The binder covers a highly charged surface of a bacterial glycine cleavage system H protein, formed by the helices and loops near its C-terminus and a short stretch near its N-terminus. The binder is a 112-residue nanobody, numbered sequentially along its chain rather than by an antibody scheme. Structures are computed, and every verdict on binding comes from a prediction, with nothing measured.

Target: MTNKVIKNLYYTKSDEWLKVEDDMGTVGITDYAQDQLGDIVYLEKIKKGKKLKQGEALTTIESVKAVSDVNTPVSGEVIEVNEKVMEDTSIINKEPYGEGWIAKINIDNKDELKKLMNNQEYSEYRKE

Starting nanobody: EVQLVESGGGLVQAGGSLRLSCVASGIIIEESRIAWYRQPPGNERDWVATIFEDEIYYADSVKGRFTVSRDNAKNTLYLQMNSLEPEDTATYYCWDQVTNIWGQGTLVTVSS

Structure prediction before any mutation:
Amino acid sequence: MTNKVIKNLYYTKSDEWLKVEDDMGTVGITDYAQDQLGDIVYLEKIKKGKKLKQGEALTTIESVKAVSDVNTPVSGEVIEVNEKVMEDTSIINKEPYGEGWIAKINIDNKDELKKLMNNQEYSEYRKE
Amino acid sequence: EVQLVESGGGLVQAGGSLRLSCVASGIIIEESRIAWYRQPPGNERDWVATIFEDEIYYADSVKGRFTVSRDNAKNTLYLQMNSLEPEDTATYYCWDQVTNIWGQGTLVTVSS
């Protein structure tokens, strides 16, 4: 089964997605990532106001198979955290691109988007 | 002001080759994430290839036939197109991701 990859998002090599709306970026993990992890059972609490550099760990995600970092696709400040996902991590498995978003970042520098892939580039990257 | 100018399009027989150029001003090609897109007649723009630093990605439909390269001294991006097929007929554009600037396009027509 081919994992879903959504148009109009940016993607990282560590399997995060970013949706950009003006200066706000919504962050989650890709369908590929949730599929590889299996059932997600824990997500480390994220503090609103946390400041991050591109590629730093936004949080840690734990599944029945593994523990992995969720890295921020862009430098910025956490302005919103998805409390539904904190209470029910299975939402990430069911709707990784929808209700399974993890955090919203106020983006410091949009020039950093050049280091991120579009959906077609990510699909090529993940064919292996 | 950022400007991208494509050239090198034309009429070619199936199986032939063409090299397209995209000359940039206002940005530095070496430091940019730049892509080739194409728009077949009556259709949407389709992604062809992207280059950023040492990363190069190709659409499945062109992999093995098309090669992206750049000449940093001339601030120019190239698309070498080999084994051309009628389905490759399109207007070809270069695009800079950060500025969201497109070139004017160059038409490639592949006759059977």

Each design edits the current lead, initially the starting nanobody, and is compared with it.

## Design 1: position 97

Q97R replaces a CDR3 glutamine that hydrogen-bonds to the backbone of target Leu113. The design underperforms badly in silico, and no reliable complex is predicted. Arginine is longer and positive, so it may fit poorly beside target Lys114.

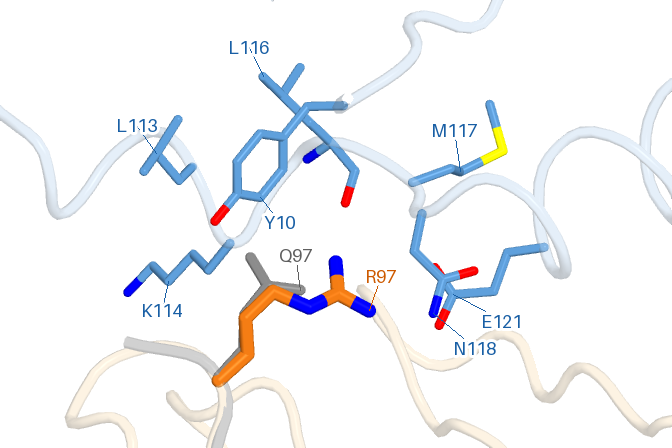
Q97R overlaid on the earlier pose near target Leu113 and Lys114, with the old side chain gray, the new one orange and target residues blue. These views use one predicted model apiece and draw its polar contacts as dashes; the discussion ignores those that don't recur across predictions.

## Design 2: positions 50, 52 and 57

T50V/F52L/Y57E alters CDR2. Thr50 hydrogen-bonds to target Glu121, Phe52 rests against target Lys114 and Lys115, and Tyr57 lies across target Glu121, Glu124 and Tyr125. In silico, this underperforms by a wide margin, without a trustworthy pose. Valine lacks threonine's hydroxyl and Glu57 would face other acids, but no single edit can be blamed.

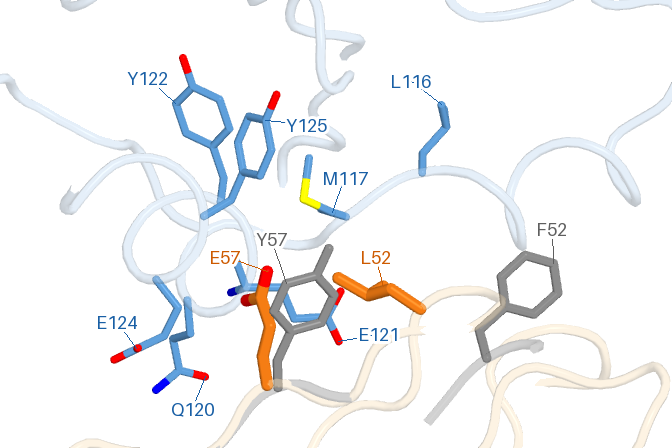
Y57E and F52L overlaid on the earlier pose, with target Glu121, Glu124 and Tyr125.

## Design 3: positions 33 and 57

R33T/Y57T again replaces Tyr57, along with Arg33 in CDR1. This arginine hydrogen-bonds to the target backbone at Lys114 and Leu116 and forms a salt bridge with target Glu121. The pair underperforms heavily in silico, leaving the binding mode uncertain. Threonine is probably too short for either role.

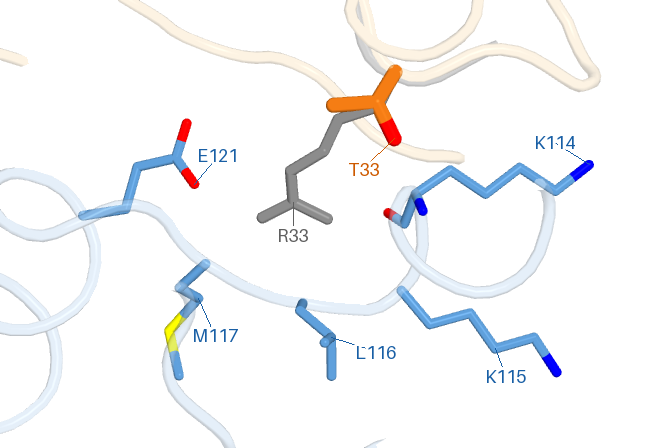
R33T overlaid on the earlier pose beside target Lys114, Leu116 and Glu121.

## Design 4: positions 57 and 97

Y57D/Q97E puts acids in place of the tyrosine covering target Glu121 and the glutamine bonded to target Leu113. It strongly underperforms in silico and yields no dependable complex. Asp57 may be repelled by the target's glutamates, while glutamate at 97 loses the amide that can donate a hydrogen bond.

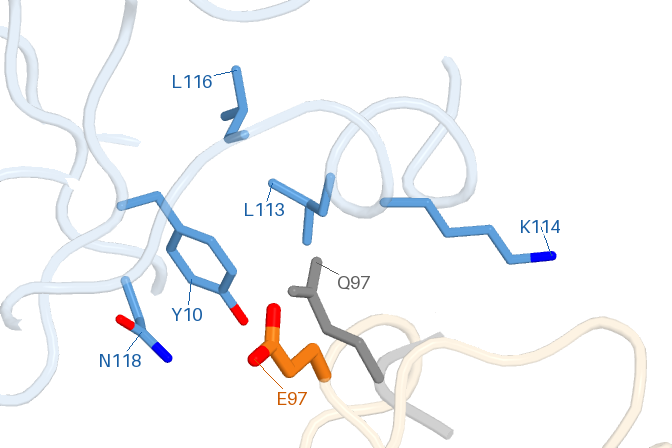
Q97E near target Leu113, Lys114 and Leu116.

## Design 5: positions 33 and 58

R33E/Y58A reverses the charge paired with target Glu121 and trims Tyr58, which only grazes target Glu124. The result underperforms severely in silico, with no convincing placement. Turning a salt bridge into a repulsion is the likelier cause, though Y58A may contribute.

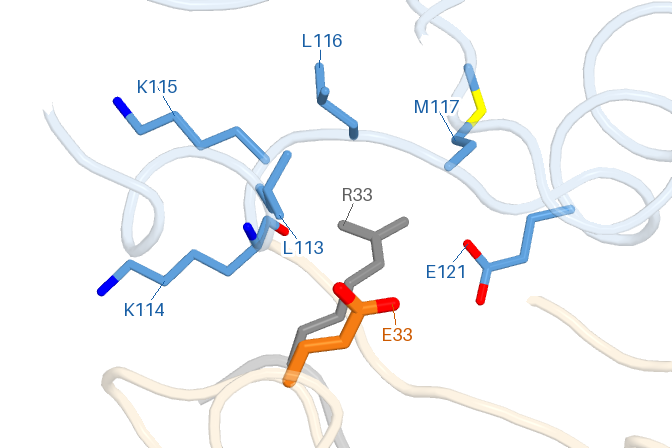
R33E overlaid on the earlier pose near target Lys114, Leu116 and Glu121.

## Design 6: positions 33, 57 and 58

R33D/Y57D/Y58F replaces Arg33 and Tyr57, both touching target Glu121, and removes the hydroxyl from peripheral Tyr58. This design underperforms the current lead greatly in silico, and its pose is unresolved. Crowding aspartates around a target glutamate is plausibly costly.

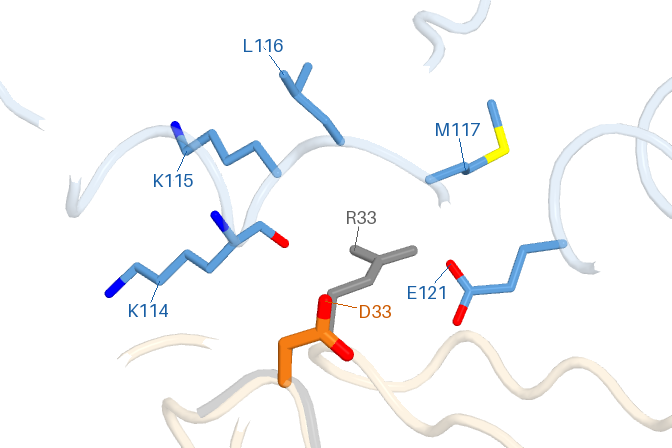
R33D overlaid on the earlier pose alongside target Leu116 and Glu121.

## Design 7: positions 98 and 100

V98L/N100D changes CDR3, where Val98 leans on target Lys114 and Asn100 has no lasting target contact. It outperforms the starting nanobody by a large margin in silico and becomes the current lead.

Leu98 now meets target Asp111, and binder Tyr57 gains packing against target Met117. Asp100 still makes no stable contact. Leucine's longer reach may seat the loop better, although an indirect effect of Asp100 cannot be excluded.

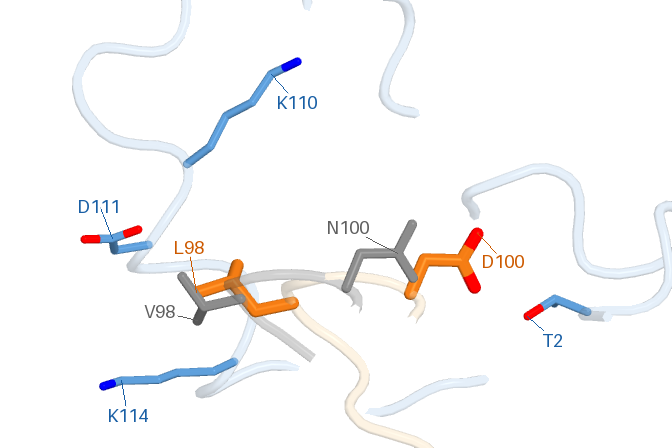
V98L and N100D with target Lys110, Asp111 and Lys114.

## Design 8: positions 33 and 55

R33N/E55L replaces the arginine paired with target Glu121 and the CDR2 glutamate paired with target Lys13. In silico it underperforms drastically, producing no credible complex. Neutral side chains cannot keep either salt bridge, which probably matters on such a charged surface.

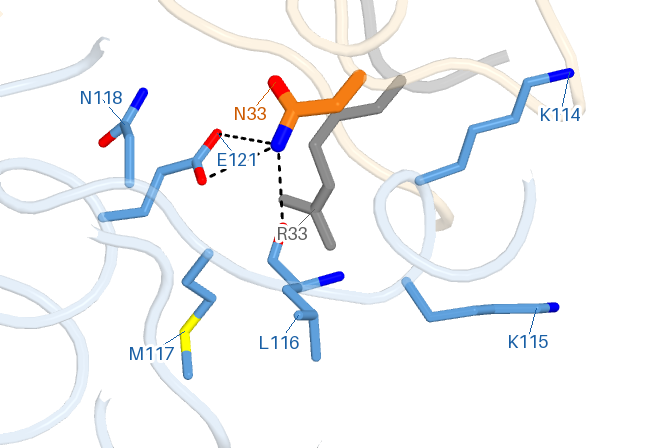
R33N beside target Lys114, Leu116 and Glu121.

## Design 9: positions 57, 97 and 98

Y57N/Q97L/L98S changes the residues that touch target Met117, Leu113 and Asp111, respectively. The combination underperforms markedly in silico, and no pose can be trusted. Asparagine and serine offer less packing surface, and leucine's side chain cannot hydrogen-bond, so each edit could contribute.

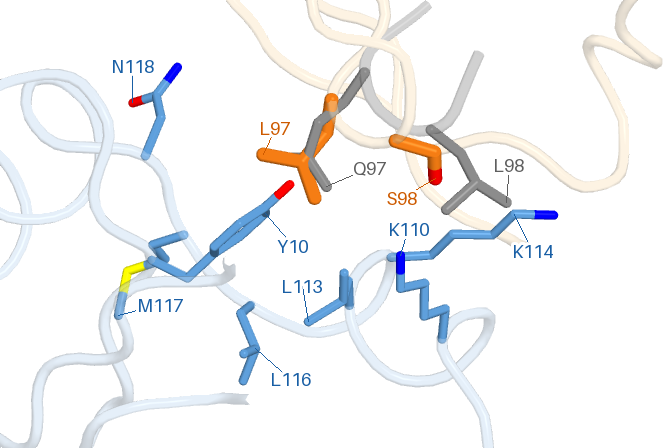
Q97L and L98S near target Lys110, Leu113 and Lys114.

## Design 10: positions 58 and 98

Y58K/L98Y replaces the tyrosine skimming target Glu124 and the leucine against target Asp111. It underperforms by a long way in silico, with the binding mode undetermined. A rigid ring may not fit at 98, but the new lysine is also a suspect.

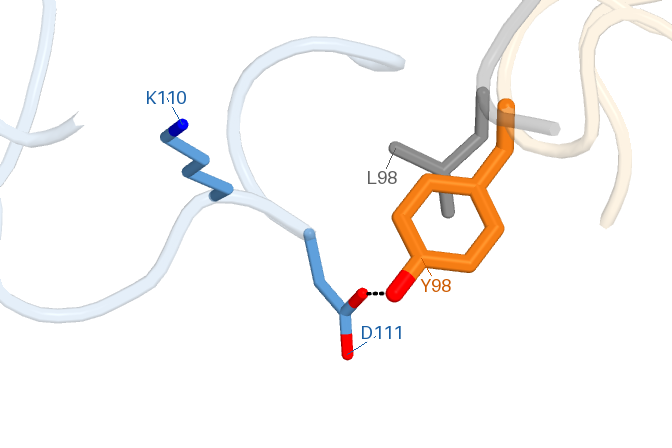
L98Y near target Lys110 and Asp111.

## Design 11: position 98

L98F alone swaps the leucine beside target Asp111 for an aromatic residue. Here the design underperforms sharply in silico and lacks a reliable pose. Both side chains are hydrophobic, so size or shape is the probable problem, which could also apply to Tyr98.

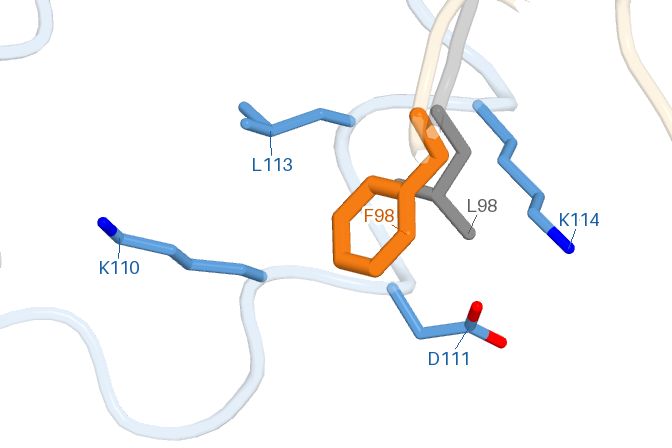
L98F among target Asp111, Leu113 and Lys114.

## Design 12: position 52

F52V removes the ring lying against target Lys114 and Lys115. This single edit underperforms substantially in silico, giving no well-defined complex. Lysine has a long hydrocarbon stem, and a broad ring probably covers these stems better than valine can.

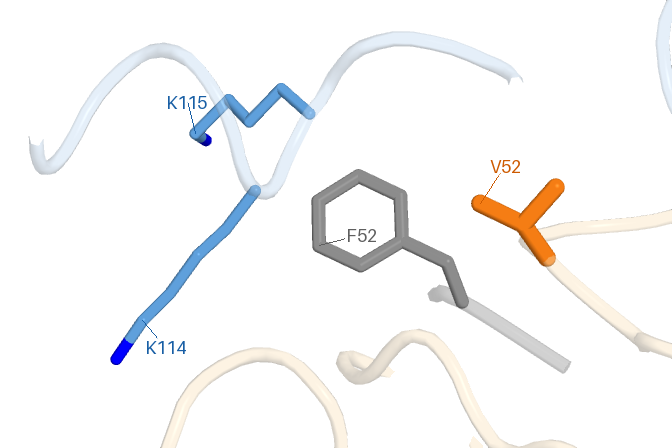
F52V beside target Lys114 and Lys115.

## Design 13: positions 52, 57 and 98

F52I/Y57R/L98A replaces the side chains resting on the target's lysine pair, Met117 and Asp111, respectively. In silico the design underperforms badly, and its placement is uncertain. Arg57 might complement the nearby target acids, but any benefit could be masked by lost packing at 52 and 98.

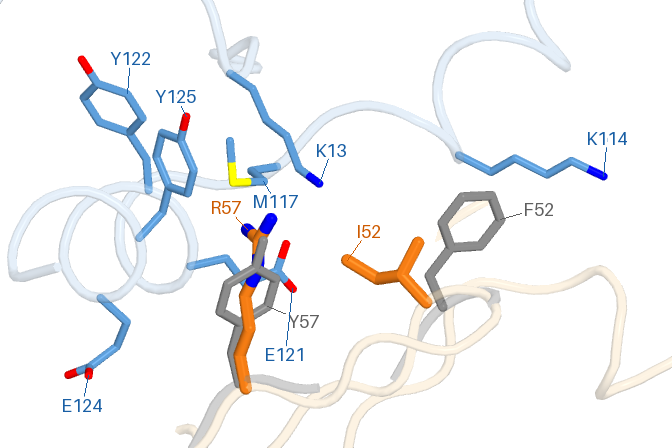
Y57R and F52I overlaid on the earlier pose, with target Lys114, Met117, Glu121 and Glu124.

## Design 14: positions 30, 31 and 57

E30S/E31D/Y57M spans CDR1 and CDR2. Glu30 has no persistent contact, Glu31 makes a backbone hydrogen bond with target Lys114, and Tyr57 covers target Met117, Glu121 and Tyr125. The design outperforms the current lead in silico and takes its place.

Ser30 remains free, Asp31 retains the bond, and Met57 keeps the tyrosine's partners while adding target Glu124. Binder Tyr37 gains a hydrogen bond to target Gln120, though binder Glu55 loses its packing against target Lys13. Flexible, uncharged methionine may mould well to this patch, but the credit belongs to the edits together.

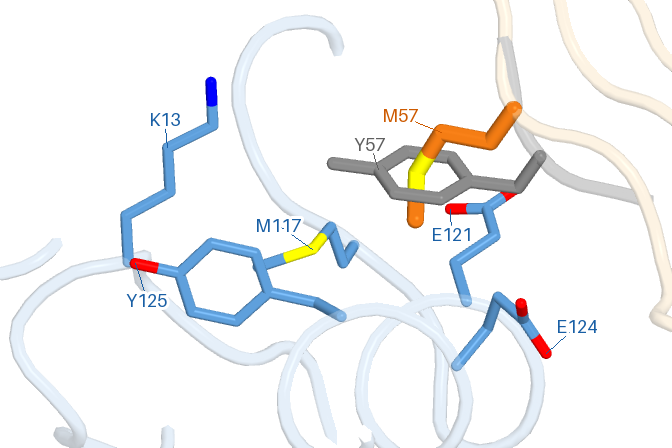
Y57M against target Met117, Glu121, Glu124 and Tyr125.

## Design 15: positions 55 and 98

E55Y/L98V replaces the glutamate paired with target Lys13 and shortens Leu98, which now touches target Asp111 and Lys114. It underperforms considerably in silico.

Tyr55 hydrogen-bonds to target Glu121 instead, while Val98 keeps the leucine's partners. New contacts appear, including a salt bridge from binder Glu44 to target Lys7, but Tyr37 loses target Gln120 and Met57 loses target Met117. These losses, with that of the Lys13 salt bridge, may outweigh the gains.

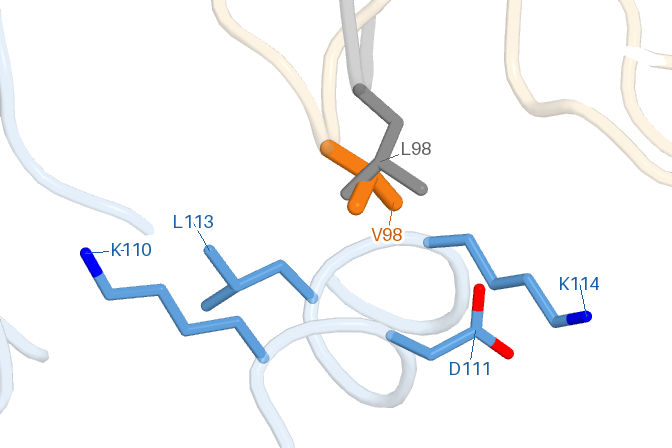
L98V near target Asp111 and Lys114.

## Design 16: positions 31, 50 and 55

D31N/T50I/E55W changes the polar partners of target Lys114, Glu121 and Lys13, respectively. The set underperforms heavily in silico, with no believable pose. Isoleucine cannot reproduce the hydroxyl's hydrogen bond, nor tryptophan the salt bridge, and both add bulk that may be hard to accommodate.

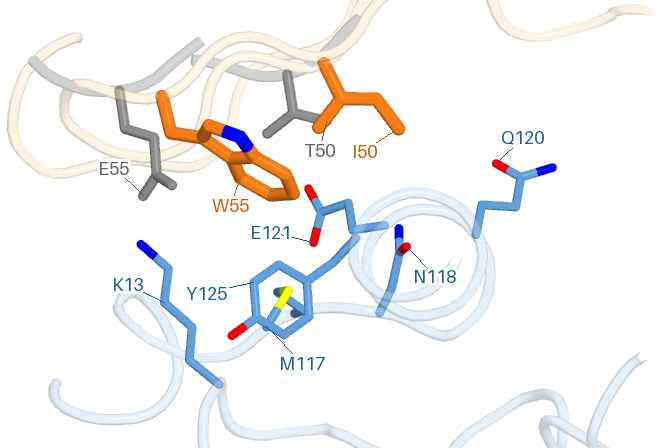
T50I and E55W with target Lys13, Glu121 and Tyr125.

## Design 17: position 95

W95G removes a large CDR3 side chain that only brushes target Asn118. In silico this design outperforms the current lead, and the edit is carried forward.

Gly95 makes no steady contact, but the interface rearranges. Asp31 forms a salt bridge with target Lys114, Arg33 packs against target Leu116, and Trp47 gains a backbone hydrogen bond with target Gln120. Tyr37 and Gln97 give up their bonds to target Gln120 and Leu113, respectively. Removing the bulky ring may let the proteins settle together differently.

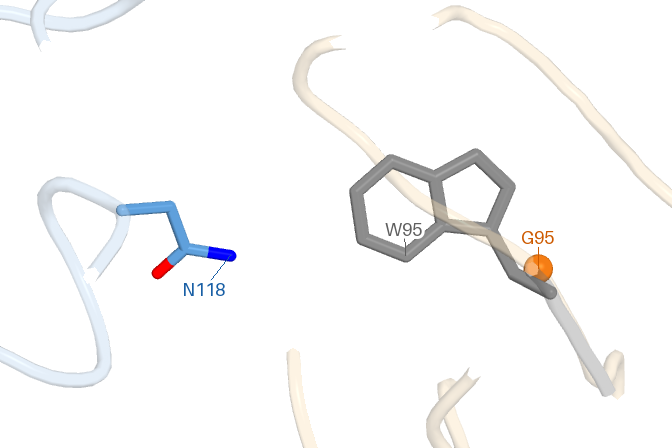
W95G next to target Asn118.

## Design 18: positions 31, 33 and 52

D31Y/R33K/F52V alters residues that all touch target Lys114, through a salt bridge, a backbone hydrogen bond and packing, respectively. The design underperforms by a large margin in silico.

Tyr31 hardly reaches that lysine. Lys33 keeps the target's Glu121 salt bridge and Leu116 backbone bond but loses the Lys114 backbone bond, and Val52 loses target Lys115. Lysine seems only a partial substitute for arginine's branched hydrogen-bonding group, although F52V, already costly alone, could explain much of the drop.

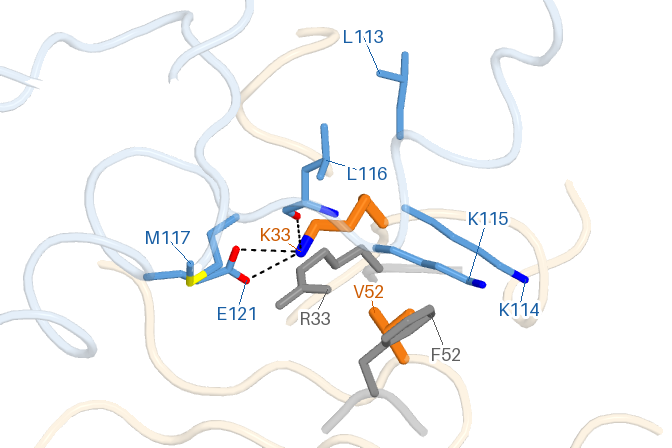
R33K and F52V with target Lys114, Lys115, Leu116 and Glu121.

## Design 19: positions 34, 57 and 98

I34V/M57Y/L98V trims Ile34, which has no stable target contact, and restores the starting residues at 57 and 98. Met57 covers the target's Met117 patch, while Leu98 by now lies against target Asn8, Tyr10 and Asn118. This design greatly underperforms in silico.

Tyr57 keeps methionine's partners and Val34 makes no contact, but Val98 touches target Leu113 instead. Tyr37 loses a hydrogen bond to target Asn118, and the new Arg33 and Trp47 contacts from design 17 disappear. Valine may be too short to hold this arrangement, though the edits are not separated.

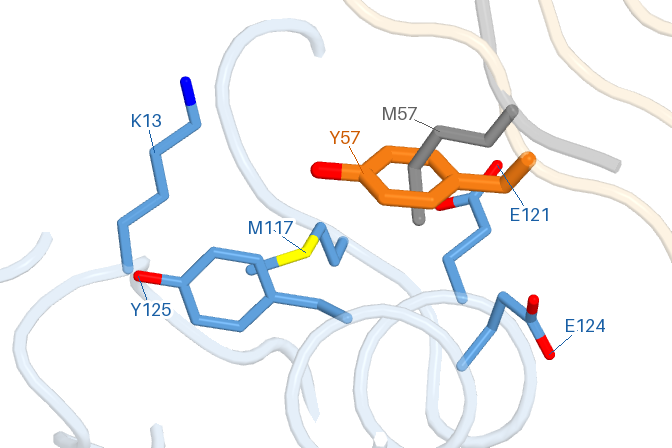
M57Y against target Met117, Glu121, Glu124 and Tyr125.

## The final design

Design 17 is the best overall, carrying E30S/E31D/Y57M/W95G/V98L/N100D. It far outperforms the starting nanobody in silico, with a confidently predicted interface.

Final nanobody: EVQLVESGGGLVQAGGSLRLSCVASGIIISDSRIAWYRQPPGNERDWVATIFEDEIMYADSVKGRFTVSRDNAKNTLYLQMNSLEPEDTATYYCGDQLTDIWGQGTLVTVSS

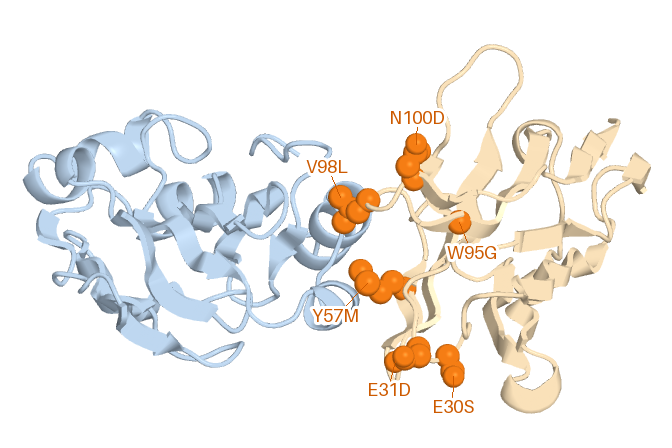
The final complex, with the target pale blue, the binder pale orange and side chains that differ from the start as orange spheres.

## What the predictions favor

The modelled interface centres on target Lys114 and Glu121. The predictions favor arginine at binder position 33 to link the target backbone with Glu121, a hydroxyl at 50 to bond that same glutamate, and phenylalanine at 52 to cover target Lys114 and Lys115. Around this core, binder acids at 31, 53 and 55 pair with target Lys114, Lys115 and Lys13, respectively. In the framework, Tyr37 bonds to target Asn118, Trp47 packs along the target helix, and Lys63 pairs with target Glu124.

The favored designs also place uncharged methionine at 57, glutamine at 97 (finally bonded to target Asn119 and Gln120), medium-sized leucine at 98, and glycine in place of tryptophan at 95.

The clearest things to avoid, each tested alone, are valine at 52, arginine at 97 and phenylalanine at 98. Evidence from combined edits also argues against replacing Arg33, placing acids or short polar residues at 57, and removing the polar groups at 50 and 55.